# Tuning a minibinder against an acetyltransferase

The starting design is a 74-residue minibinder with four helices, modelled against an acetyltransferase from Pseudomonadota.

Target sequence: MEAPEVLVLQASYTNPVHADAIGFVLNEYSLDAMGTGRPLSADTRQQLAIELAKRPHAFSVLAFVSGEPVGLINCFEGFSTFACRPLVNIHDVAVISKYRGLGISQKMLTKVEEIARQRGCCKLTLEVLEGNEVAQGAYRKMGFDSYQLNPEMGRAMFWQKAL

Starting binder: SFADKIFKENGLTKAQQAEFLEVYRLFLRDVNEKEANGENFTLQEAAADFFKKLRASGKVKMADRYEPVLAFYL

A model of the two together, with the target as the first chain:
């Protein structure tokens, strides 16, 4: 028996199967060693697709294997001021642990790239943890690299402030 | 599992679930071929074409049973 093929598609936030799959995959990812180790709240699992649907620049890509949702990418279209063109920020790249190493994230990222090109985007952006060498390697194979506007000034950092 | 819910809602036996997964695999091969040929289509259009071909090949009952199940995923 051959390995099951992967269905990769842009989610419809109003499709009940897609909405449930988004909550399911993100919850499985959150439970995993790559996430917080805790489940999403019941409210987040139920409301995430509804909230994403309210954001005109949000879109998601799902992957299914043999009818099981196994992968999710959540994206938000932004804008590059220097290029005066839109960009896509990839917020989450989640593959359920037993389906890792099968090229599923690559298939989903390829779909994201297709959508971004259709929107006229000039680039994709993402964040990856310094200690996550596996993800960094996968992203480099897909053409991502760290951003350095001026190499003498170092790499861009991502900072936050709680409100 | 997640898929079990969809299969149960569609009344599939275990044998029918295996048969559906084969239909699903053949559908994805057809989609991949269309993409390789540069065709422009939605997944809904590809599914309609796939099941039309499946019925034309004589597999009418199979198409009638599994087209609605695949539609839940598209």
């Amino acid at each position: 028996m051959e390995a099951p093929e992967v269905l990769v598609l842009q989610a419809s936030y109003t499709n009940p199967v897609h909405a449930d799959a988004i909550g399911f995959v993100l919850n499985e990812y959150s439970l995993d060693a790559m996430g917080t180790g805790r489940p999403l709240s019941a409210d987040t699992r139920q409301q995430l697709a509804i909230e994403l649907a309210k954001r005109p620049h949000a879109f998601s890509v799902l992957a299914f294997v043999s009818g099981e949702p196994v992968g999710l990418i959540n994206c938000f279209e932004g804008f590059s001021t220097f290029a005066c063109r839109p960009l896509v920020n990839i917020h989450d790249v989640a593959v359920i642990s037993k389906y890792r190493g099968l090229g599923i994230s690559q298939k989903m990222l390829t779909k994201v790239e297709e959508i971004a090109r259709q929107r006229g985007c000039c680039k994709l952006t993402l964040e990856v943890l310094e200690g996550n060498e596996v993800a960094q390697g996968a992203y480099r194979k897909m053409g991502f690299d760290s951003y350095q506007l001026n190499p003498e000034m170092g790499r861009a950092m991502f900072w936050q402030k709680a409100l | 599992s997640f898929a079990d819910k969809i299969f149960k809602e569609n009344g599939l036996t275990k044998a029918q679930q295996a048969e559906f997964l084969e239909v699903y695999r053949l559908f994805l091969r057809d989609v991949n071929e269309k993409e390789a040929n540069g065709e422009n289509f939605t997944l809904q259009e590809a599914a309609a074409d796939f099941f039309k071909k499946l019925r034309a090949s004589g597999k009418v009952k199979m198409a009638d049973r599994y087209e609605p199940v695949l539609a839940f995923y598209l």

In the binder's first helix, F2 rests against target V17, D20, A21, F24 and P69, while the binder's N-terminus hydrogen-bonds to target E68. Helix 2 lays binder L21, Y24 and L28 across a surface formed by target E5, L7, F64 and S66. From helix 3, binder L43 reaches target L9, and in helix 4, binder F72 and Y73 meet the patch around target V17, H18, F64 and G67.

All structures and binding changes here are computed by a model, not measured. Each variant is compared with the baseline, the best design up to that point, and every mutation is in the binder.

## 1. L28W

Problem: Binder L28, in helix 2, lies against target E5 and L7. What is the call on L28W: keep, cut or indifferent?

Solution: Cut; predicted binding worsens sharply. The variant cannot be placed reliably on the target, so its contacts are unknown. The bulky indole may not fit between the helix and the target.

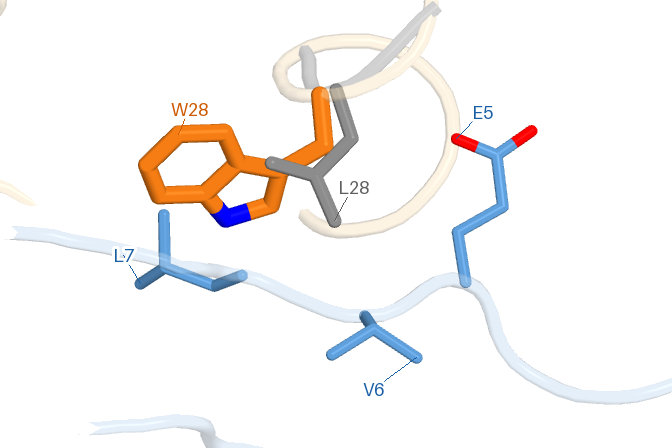
L28W laid onto the baseline's pose, with the old side chain in gray, the new one in orange and target E5, V6 and L7 in blue. Each close-up shows one of several predicted models, with close polar atoms joined by dashes; the text follows the consensus of the predictions, so the two can differ.

## 2. L28A

Problem: L28A shortens the same leucine, beside target E5 and L7, to a methyl group. Is this variant predicted to improve on the baseline?

Solution: Yes, greatly, and it becomes the baseline. A28 only grazes those residues, but binder Y24 now meets target G67, binder V31 meets target L7, and binder N32 hydrogen-bonds to the backbone of target V6. Binder A3 loses its packing against target G67 and E68. A small side chain probably lets more of helix 2 settle onto the target.

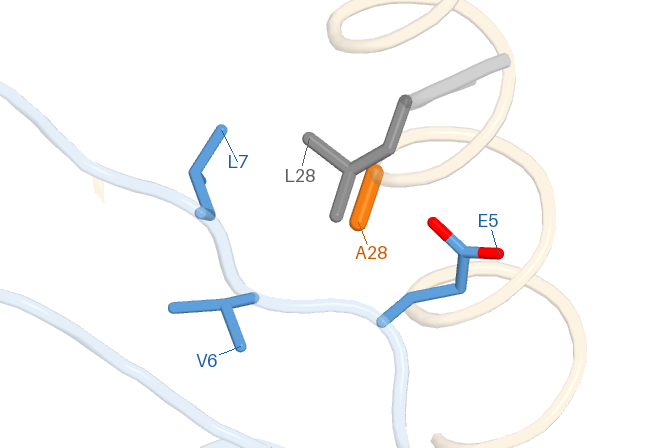
L28A beside target E5, V6 and L7.

## 3. F72Q

Problem: Binder F72, in helix 4, leans on target V17. How would binding shift with F72Q?

Solution: It is predicted to strengthen, and F72Q joins L28A in the baseline. Q72 gives up that packing and forms a backbone hydrogen bond to target N15. Since the bond uses the main chain, the benefit may come from how the helix end sits rather than from glutamine's amide.

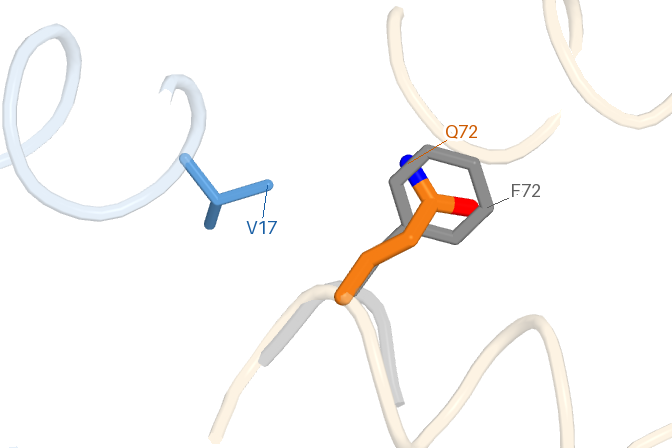
F72Q beside target V17.

## 4. R29K

Problem: Binder R29, in helix 2, touches target E5. After R29K, how well does the design bind?

Solution: About as well as before, by prediction, so the baseline stays. K29 keeps both the contact and the positive charge, which suggests that arginine's guanidinium adds nothing special.

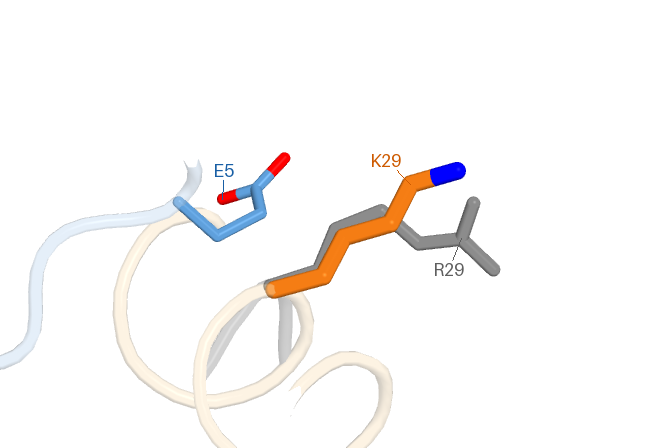
R29K beside target E5.

## 5. R25A

Problem: One turn earlier, binder R25 also lies against target E5. What is the predicted effect of R25A?

Solution: Neutral, and R25 remains. Alanine hardly reaches target E5, so this arginine's contact and charge seem to contribute little, even next to an acidic residue.

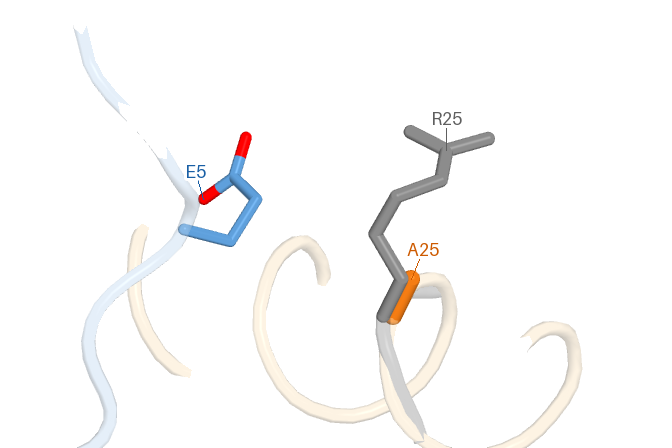
R25A beside target E5.

## 6. F27Q

Problem: Binder F27, in helix 2, rests on target L7. Is the binder improved by F27Q?

Solution: It appears not; predicted binding is about the same, and the baseline holds. Q27 only brushes target L7, and binder Y24 loses its contact with that leucine too. The ring at 27 is probably peripheral to the interface.

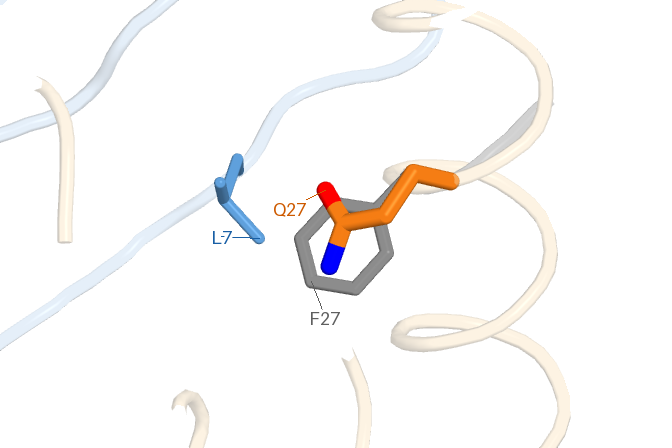
F27Q beside target L7.

## 7. Y73I

Problem: Binder Y73, in helix 4, nestles against target V17, F64 and G67. It hydrogen-bonds to the backbone of target G67, and its own backbone bonds to target H18. Keep, cut or indifferent on Y73I?

Solution: Cut; modelled binding is far worse. I73 retains the links to target H18 and F64 but loses those to V17 and G67, and binder I6 also parts from target V17. A short, branched side chain likely cannot replace tyrosine's reach or its hydroxyl.

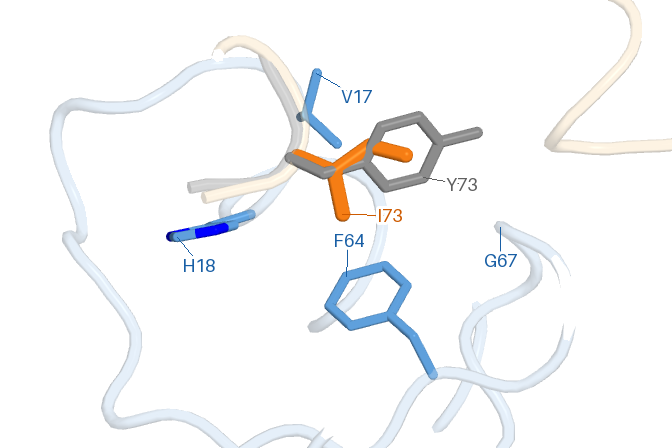
Y73I among target V17, H18, F64 and G67.

## 8. L74P

Problem: Binder L74, the C-terminal residue, makes only glancing contact with target L7, N15 and H18. Is L74P predicted to be an improvement?

Solution: No, it is a large step backward, and L74 stays. P74 still skims target N15 and H18, so the contacts do not explain the drop. Proline lacks an amide hydrogen and restricts the preceding residue, so it may disturb binder Y73.

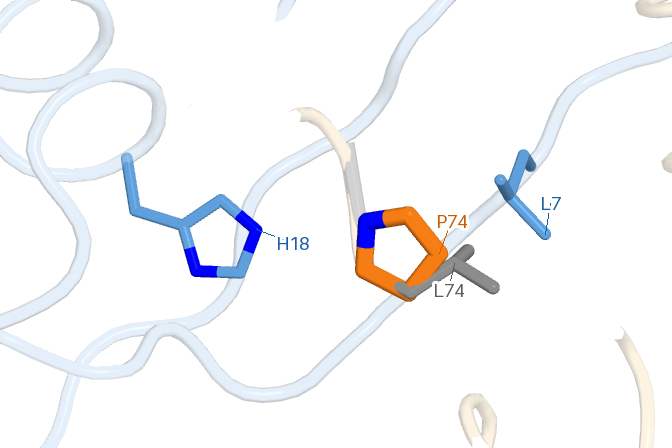
L74P near target L7 and H18.

## 9. Y24F

Problem: Binder Y24, in helix 2, sits against target L7, S66 and G67. How would binding shift if the binder took on Y24F?

Solution: It is expected to strengthen, and Y24F enters the baseline. The ring keeps those contacts and adds target F64, while binder A28 now packs against target E5 and L7. The tyrosine's starting hydrogen bond to the backbone of target F64 is already absent before this mutation, so removing the hydroxyl plausibly spares the cost of burying an unpaired polar group.

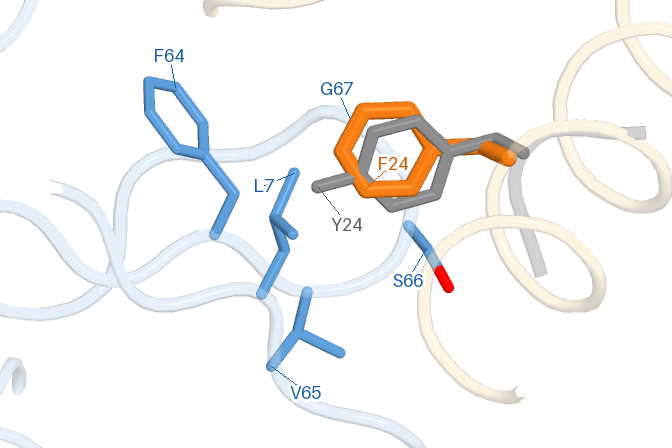
Y24F among target L7, F64, V65, S66 and G67.

## 10. R55K

Problem: Binder R55, in helix 3, has no lasting contact with the target. After R55K, how well does the design bind?

Solution: Predicted binding is much as before, and the baseline is unchanged. K55 does not engage the target either, which likely explains the flat result.

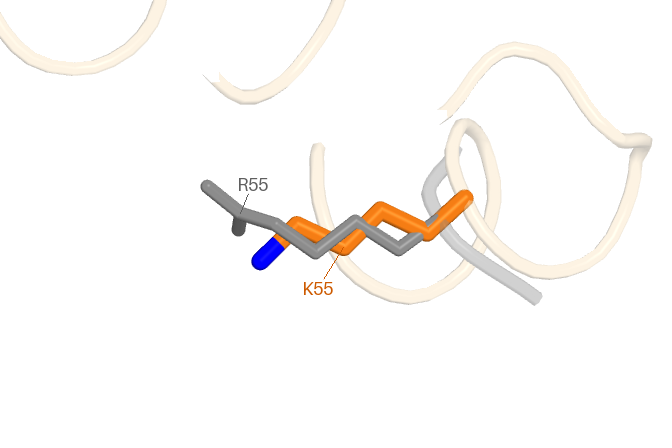
R55K, with no target residue near enough to show.

## 11. A28D

Problem: Binder A28 lies against target E5 and L7. What is the predicted effect of A28D on binding?

Solution: Strongly negative, so alanine stays. D28 touches the same residues, but binder L21 loses target S66, binder V31 loses target L7, and the salt bridge from binder E35 to target K111 breaks. A carboxylate between an acidic glutamate and a nonpolar leucine probably pushes helix 2 out of position.

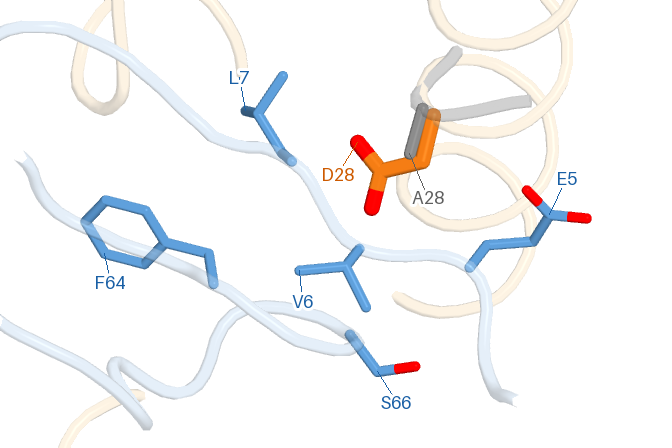
A28D with target E5, V6, L7, F64 and S66.

## 12. L43F

Problem: Binder L43, in helix 3, contacts target L9. Does L43F improve the binder?

Solution: Apparently not; computed binding is roughly level, and L43 is retained. F43 reaches target L7 as well as L9. Either hydrophobic side chain seems adequate, and an added contact need not bring a gain.

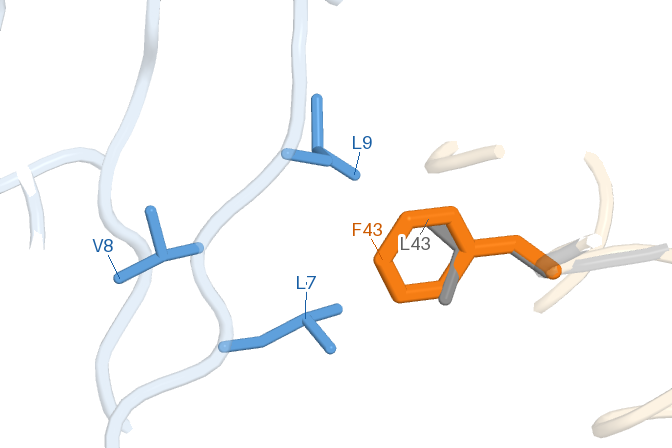
L43F beside target L7, V8 and L9.

## 13. S1A

Problem: Binder S1, just ahead of helix 1, hydrogen-bonds to target E68. What is the call on S1A: keep, cut or indifferent?

Solution: Indifferent; predicted binding is flat, and the baseline stands. A1 loses the bond and scarcely touches target E68. The backbone bonds from binder F2 and A3 may be enough to hold that glutamate.

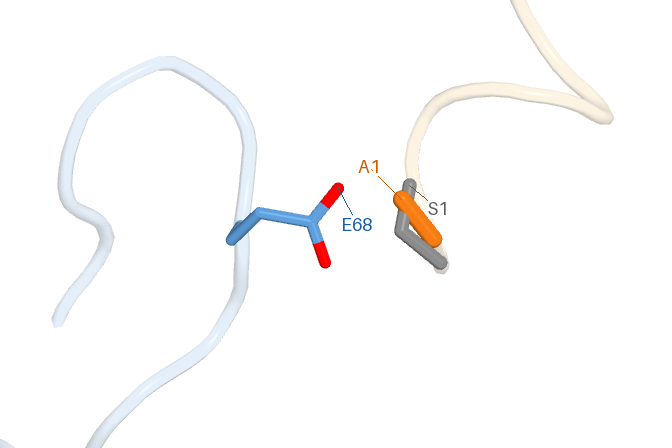
S1A beside target E68.

## 14. Y73S

Problem: Binder Y73 spans target V17, F64 and G67, with hydrogen bonds to target G67 and H18. Is Y73S predicted to beat the baseline?

Solution: No, it is a step backward, and tyrosine stays. S73 keeps only the backbone bond to target H18, again suggesting that the ring matters. Serine costs less than isoleucine despite touching less, a difference the contacts leave unexplained.

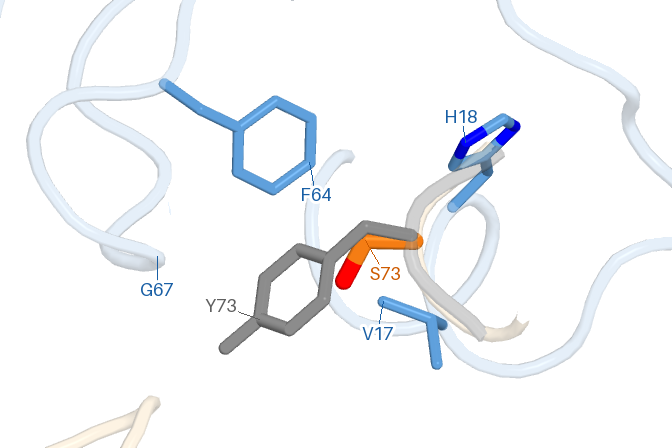
Y73S among target V17, H18, F64 and G67.

## 15. F24R

Problem: Binder F24 lies against target L7, F64, S66 and G67. How would binding shift with F24R?

Solution: It is predicted to weaken greatly, so phenylalanine remains. R24 touches only target G67. Binder A28 also loses target L7, and binder Y73 loses its hydrogen bond to target G67. A flexible, charged side chain probably suits this largely nonpolar site poorly and unsettles its neighbors.

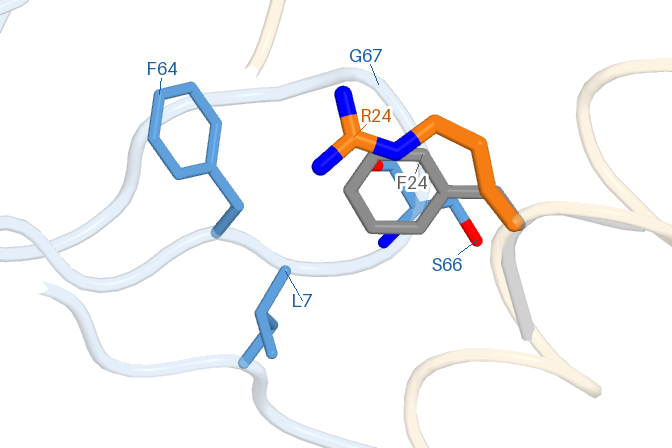
F24R among target L7, F64, S66 and G67.

## 16. K8R

Problem: Binder K8, in helix 1, makes no persistent contact with the target. After K8R, how well does the design bind?

Solution: About as well as before in the model, so the baseline holds. R8 also stays clear of the target, and a swap that preserves charge presumably changes little there.

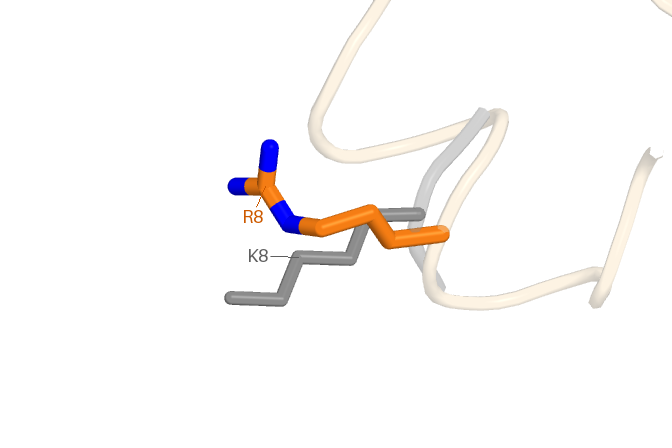
K8R, with no target residue close enough to draw.

## The best design and what the target wants

The best design carries Y24F, L28A and F72Q. It is predicted to bind far better than the start, with a confidently modelled interface.

Final binder: SFADKIFKENGLTKAQQAEFLEVFRLFARDVNEKEANGENFTLQEAAADFFKKLRASGKVKMADRYEPVLAQYL

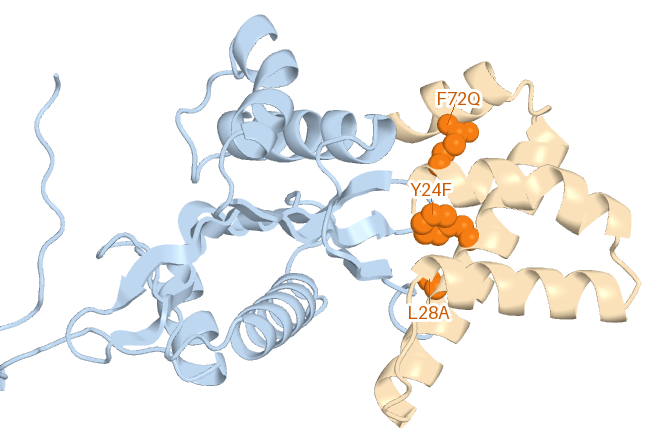
The final complex, with the target in pale blue, the binder in pale orange and the side chains that differ from the start as orange spheres.

The predictions favor a binder whose second helix lies close against target E5, L7 and F64. That means a small, uncharged alanine at binder position 28 and a nonpolar phenylalanine ring at 24. In helix 4, they favor tyrosine at 73, bridging target V17, F64 and G67, and glutamine over phenylalanine at 72. Binder F2 covers the patch around target V17 and A21, though no variant tests it.

Binder positions 1, 8, 25, 27, 29, 43 and 55 each tolerate the one substitution tried. The choices to avoid, as modelled, are bulk or negative charge at 28, arginine at 24, loss of the aromatic side chain at 73 and proline at 74.